The site on this archaeal ribosomal protein, eL30, poses a mixed chemical problem. Its helices and adjoining loops set leucine and tyrosine side chains beside polar backbone groups and a glutamate, so a nanobody must cover greasy surface without stranding hydrogen-bond partners. All complexes here are modeled, and every outcome is a prediction drawn from them.

Target: MKELKQKLGTAVKTGKLAIGSKNVIKLLLNGTSKMIILSVNCPKDLKEKIVYYCRLAEVPCHTAKSSGMEIGAACGKPFNISALAVIQEGDSTILDLAR

Starting nanobody: EVQLVESGGGLVQTGGSLRLSCTASGSISSFVLMGWYRQVPGTQYELVAGIFMGGNTKYEDSVKGRFTISRDNAKNTLYLQMNSLKPEDTGMYYCAGPSLSDPRKSWGQGTQVTVSS

Here is the predicted structure of the unmutated complex.
């Protein structure tokens, strides 16, 4: 949890993220994301859909142990984030979660 | 089910070039990631080069700068321009991709590329 918060914080400052399920799906179809992160409480139907698109696009998908509110806070947002895409990791090690 | 037919393989010397073609029996505009795959030891297929529905491309590190993928949606054809070929590029190349309407990958029969020293 603390490790994910640090990775997201660095990625927000030095990299590029896209937030929200519609943006995630768009980026998957365009081939512009390196990795997808889902919250632990991502709704089942949405999680299944995004995992499916990740499979088709051959993009790693990581389900965090953190809630969408915790992920929102880590990204500096006051709202729930069920899904986000890493476009550029910047100085972060966030892509190591794809292992 | 869309049928895919590969062509353009052959025998070429190191440093040579080949252009592979993959013609589809139907539309390829809704394929999410359509690309060229090469079989590696252990029966795995790995993506050599791919093109996304949105138009962006993806390459295996070992071919970057030497191979160029492109497509012509009007002709339902996918291309792979292979330059500066090396013996390690030798293999059977398959055209494949799933679409939004059919998530199962369609696969061609393959075309052999052999690079001699």
């Amino acid at each position: 949890m603390k490790e994910l918060k640090q990775k997201l914080g660095t990625a927000v400052k030095t990299g590029k993220l896209a937030i929200g399920s519609k943006n995630v799906i768009k980026l998957l179809l365009n081939g512009t994301s390196k990795m997808i992160i889902l919250s632990v409480n991502c709704p089942k139907d949405l999680k299944e859909k995004i995992v499916y698109y990740c499979r088709l696009a051959e993009v790693p998908c990581h389900t965090a142990k953190s809630s969408g509110m915790e992920i929102g806070a880590a990204c500096g947002k006051p709202f729930n984030i069920s899904a986000l895409a890493v476009i550029q990791e910047g100085d972060s090690t966030i892509l190591d979660l794809a292992r | 089910e869309v049928q895919l037919v590969e062509s353009g393989g052959g025998l070429v010397q190191t440093g040579g070039s080949l252009r592979l073609s993959c013609t589809a029996s139907g539309s390829i505009s809704s394929f999410v990631l359509m690309g060229w795959y090469r079989q590696v030891p252990g029966t795995q297929y790995e993506l050599v080069a791919g093109i996304f529905m949105g138009g962006n491309t993806k390459y295996e590190d070992s071919v970057k700068g030497r191979f160029t993928i492109s497509r012509d949606n009007a002709k339902n054809t996918l291309y792979l321009q292979m330059n500066s070929l090396k013996p390690e590029d030798t293999g059977m190349y398959y055209c494949a991709g799933p679409s939004l309407s059919d998530p199962r990958k369609s696969w061609g029969q393959g075309t052999q590329v052999t690079v001699s020293s």

Numbering is sequential along each chain, with no antibody scheme. Changes always refer to the binder.

What does L100F do in CDR3, where leucine rests against target Y53?

Result: The variant is predicted to bind more weakly. Its placement is uncertain, but the rigid ring may fit less well than leucine.

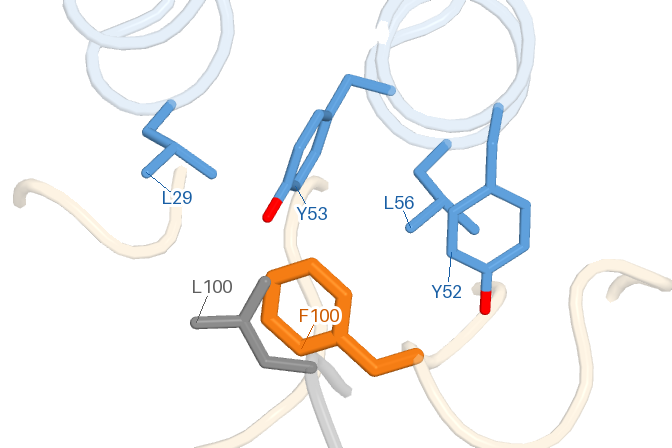
L100F near target Y53, with the old side chain gray, the new one orange and target residues blue. Here and below, any dashes link polar atoms that lie close in one sampled model; the description keeps to bonds found in a majority of the models.

What about F52L+N56D in CDR2, where F52 covers target N30, G31 and A57, and N56 hydrogen-bonds to N30's backbone?

Result: Predicted affinity falls sharply, and no reliable complex emerges. Losing the ring or adding charge near backbone oxygens could be responsible.

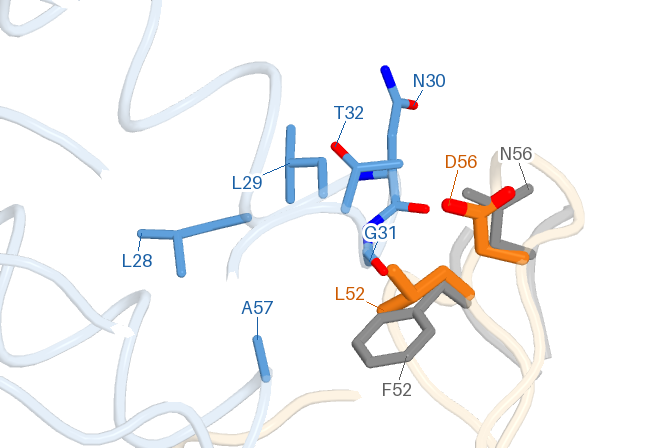
F52L+N56D overlaid on the earlier pose, near target N30, G31 and A57.

How does L33F+G54N fare, given that L33 in CDR1 touches target A57 and E58, and G54 in CDR2 bonds backbone to backbone with target L29?

Result: It ranks far lower, with no dependable pose. Both residues grow, so crowding is plausible.

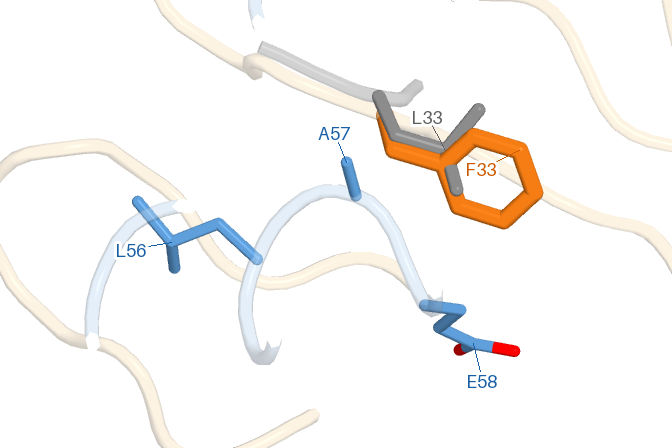
L33F beside target A57 and E58.

What follows from L33I+P98L+L100F, at residues touching target A57 and E58, L56, and Y53, respectively?

Result: The predicted effect is strongly negative, and the geometry is unresolved. L100F is already unfavorable alone, and removing proline may loosen CDR3.

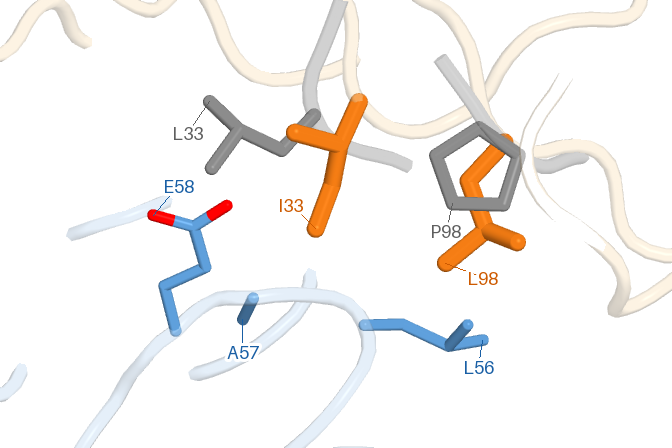
L33I+P98L overlaid on the earlier pose, near target L56, A57 and E58.

What happens with F52T+N56S+P103E, which alters both CDR2 contacts with target N30 and the proline against target Y52?

Result: It is expected to hurt greatly. No pose is trustworthy, though trading two rings for polar groups probably sacrifices nonpolar contact.

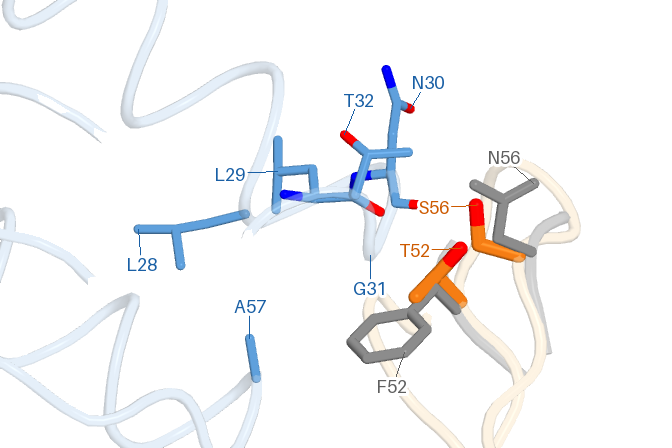
F52T+N56S overlaid on the earlier pose, near target N30, G31 and A57.

How does F52Y affect the ring lying over target N30, G31 and A57?

Result: This variant is predicted to bind more tightly and becomes the working design. Tyrosine keeps those contacts and adds a hydrogen bond to A57's backbone, the likely source of the gain.

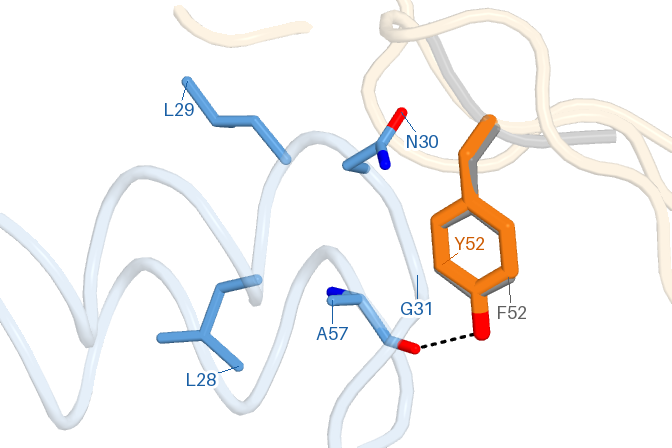
F52Y among target N30, G31 and A57.

What comes of L33R+N56S+K58R, where L33 meets target A57 and E58, N56 bonds to target N30, and binder K58 grazes target E58?

Result: Predicted binding is much weaker, with no settled pose. Arginine could in principle pair with the glutamate, but may be too large at position 33.

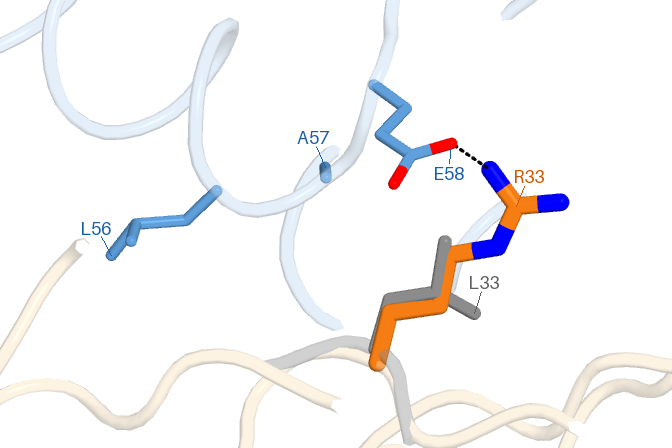
L33R near target A57 and E58.

What does G54L do at the glycine whose backbone bonds to target L29?

Result: Predicted affinity is essentially unchanged, and the change is not kept. Leucine preserves the bond and touches target L29 and N30, while binder Y52, M53 and N56 also gain contacts there. Extra contact need not bring a benefit.

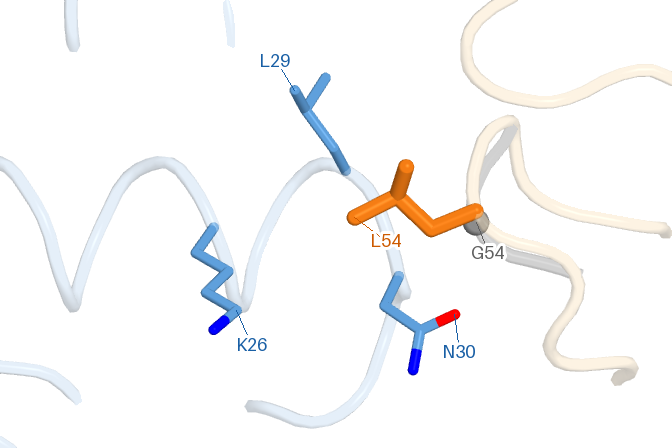
G54L beside target L29 and N30.

Where does N56G+S99T+D102E land, given that N56 bonds to target N30's backbone, S99 skims target Y52 and L56, and D102 has no steady partner?

Result: It ranks higher, and all three changes carry forward. G56 bonds to N30 through its own backbone, T99 and E102 touch the target only lightly, and binder L33 loses target A57. Glycine's flexibility may suit this turn, though no change is isolated.

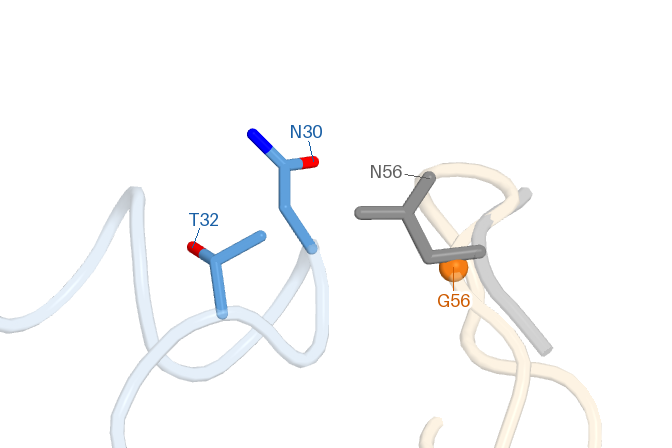
N56G near target N30 and T32.

How about V32Q+G54W, where CDR1's V32 nestles among target L29, L56 and A57, and G54 bonds to L29?

Result: A large loss of affinity is predicted, without a credible pose. Glutamine may suit that nonpolar cluster poorly, or tryptophan may be too bulky.

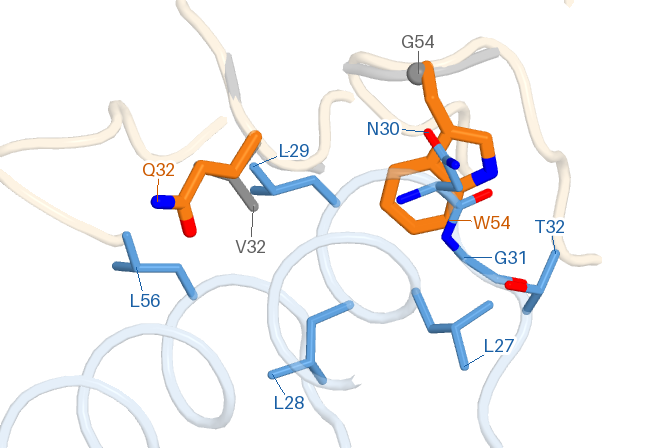
V32Q+G54W overlaid on the earlier pose, near target L29, N30 and L56.

What is the effect of G56N+P103L, replacing the glycine bonded to target N30 and the proline against target Y52?

Result: The pair is expected to reduce affinity. N56 only brushes the target, L103 shifts to target R55 and L56, and binder L100 loses target Y53. Both loops may be less well seated.

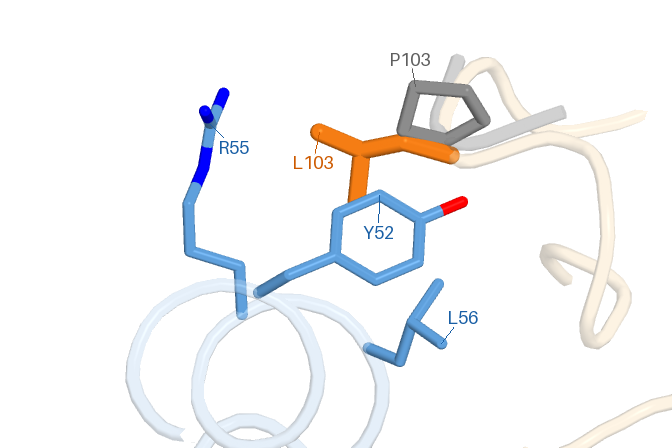
P103L near target Y52, R55 and L56.

What does Y52K do where the binder's tyrosine covers target N30, G31 and A57 and bonds to A57's backbone?

Result: It ranks far lower and cannot be placed reliably. A flexible, charged chain probably cannot replace the flat ring and its hydroxyl.

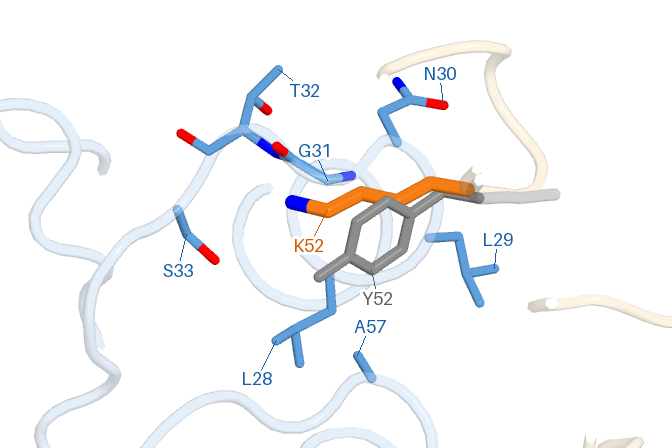
Y52K overlaid on the earlier pose, near target N30, G31 and A57.

How does G56D+T99I+P103R fare, when G56 bonds to target N30, T99 skims target Y52 and L56, and P103 leans on that same tyrosine?

Result: The predicted effect is heavily negative, with the pose in doubt. Giving up both glycine and proline may disturb the loop shapes.

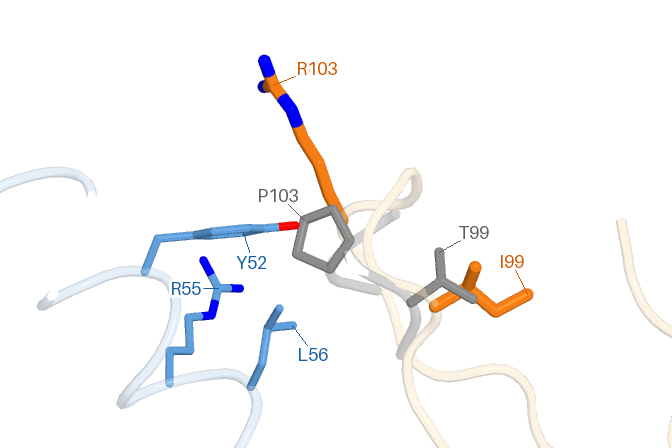
P103R+T99I near target Y52, R55 and L56.

What about G56N+L100M, where G56 bonds to target N30, and L100 touches target Y53 while its backbone bonds to target Y52?

Result: Weaker binding is predicted. M100 keeps both contacts and reaches target L29, while N56 bonds to N30's backbone. The contacts do not explain the decline, though losing glycine may matter.

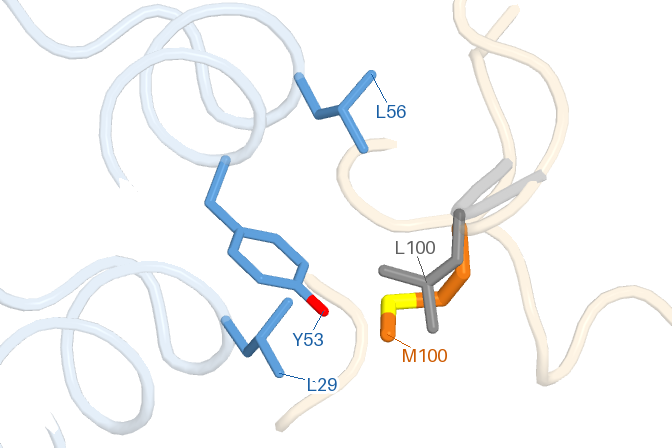
L100M beside target L29, Y53 and L56.

What follows from Y52L+G56R, at the binder residues hydrogen-bonded to target A57 and N30, respectively?

Result: The pair is expected to hurt badly, and its pose is unreliable. As in every variant lacking an aromatic residue at 52, the missing ring is a likely contributor.

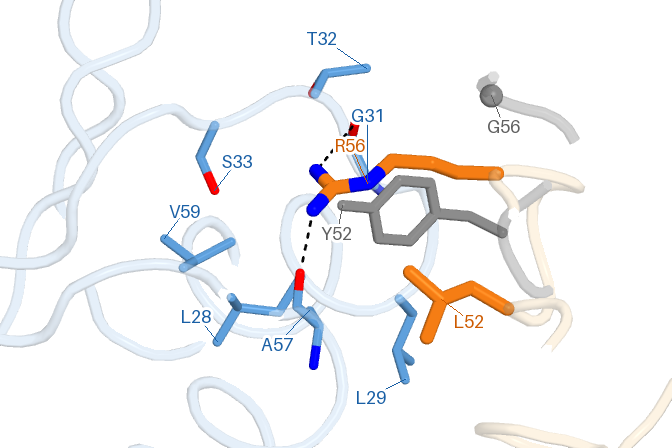
Y52L+G56R near target G31, T32 and A57.

How does M53S+G54R do, given that M53 grazes target L29 and G54 bonds to its backbone?

Result: It ranks far lower. S53 hydrogen-bonds to L29 and R54 reaches target K26, L29 and N30, but binder G56 loses its backbone bond to N30. Placing arginine near K26 may also be electrostatically costly.

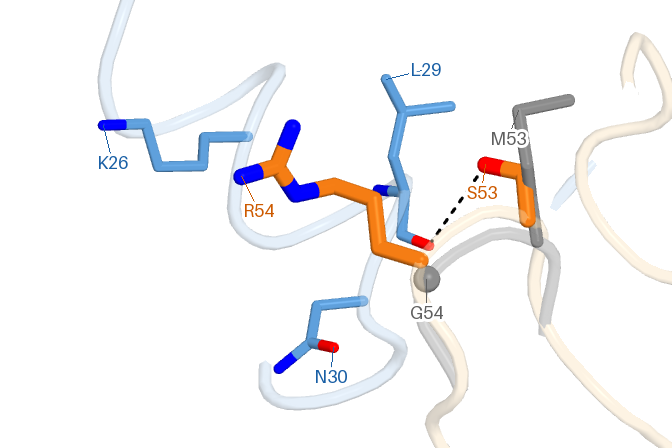
G54R+M53S beside target K26, L29 and N30.

What does G54R+G56N+T99S do to the glycines bonded to target L29 and N30 and the threonine skimming target Y52 and L56?

Result: Much weaker binding is predicted. R54 and N56 still bond to L29 and N30, and S99 remains marginal. The contacts offer little explanation, but arginine at 54 is again suspect.

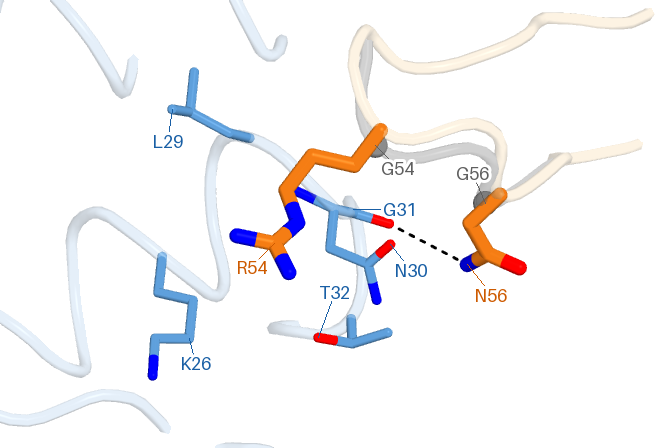
G54R+G56N near target K26, L29 and N30.

What comes of G54L+L100I, where G54 bonds to target L29, and L100 touches target Y53 and bonds to target Y52?

Result: The pair is expected to enhance affinity and is kept. Binder L54, M53 and Y52 close around target L29, although G56 loses its backbone-to-backbone bond with N30. I100 retains its bond but leaves Y53. G54L alone was neutral in an earlier background, so the gain could reflect isoleucine, the pairing or the intervening changes.

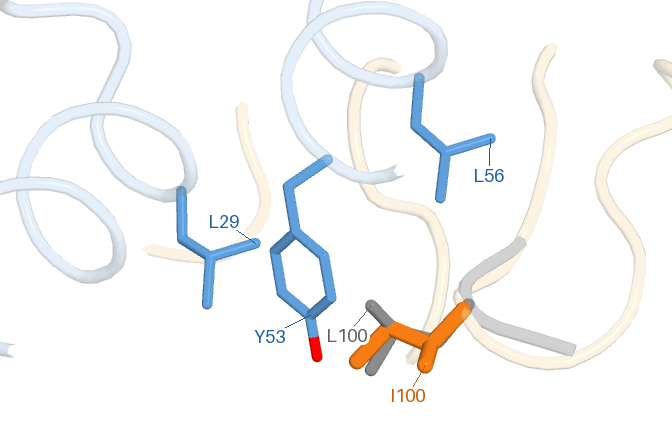
L100I near target L29, Y53 and L56.

This last variant is the best overall. Carrying F52Y+G54L+N56G+S99T+L100I+D102E, it ranks far higher than the start, and its interface is modeled with confidence.

Final nanobody: EVQLVESGGGLVQTGGSLRLSCTASGSISSFVLMGWYRQVPGTQYELVAGIYMLGGTKYEDSVKGRFTISRDNAKNTLYLQMNSLKPEDTGMYYCAGPTISEPRKSWGQGTQVTVSS

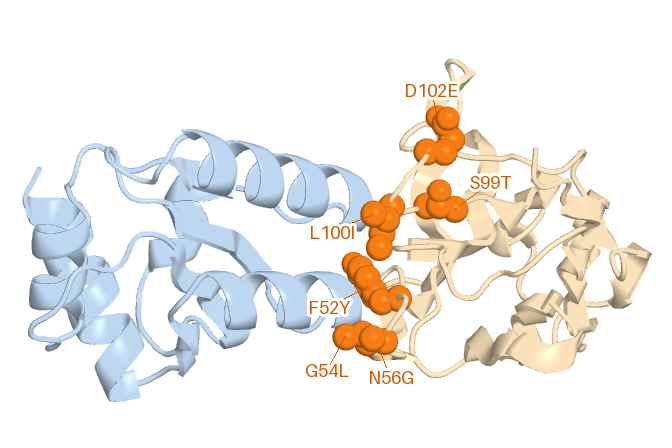
The final complex, with the target pale blue, the binder pale orange and changed side chains as orange spheres.

What does this target want from a binder? The predictions favor nonpolar cover for target L29, L56 and A57, combined with hydrogen bonds to exposed backbone. The clearest preference is tyrosine at binder position 52, lying over target N30 and G31 and bonding to A57. Beside it, M53 and L54 cover L29 and bond to its backbone, while G56 offers its own backbone to N30.

Binder V32 and P98 supply compact nonpolar contact with target L56, and P103 and the backbone of I100 engage target Y52. Target E58 is met by binder L33, a hydrogen bond from framework Y37 and a salt bridge from K105, though those last two residues are never varied.

The predictions argue against lysine at binder position 52 and phenylalanine at 100. Less certainly, because the changes come in combinations, they disfavor other nonaromatic residues at 52, arginine at 54, charge at 56, and replacing V32, L33 or either CDR3 proline.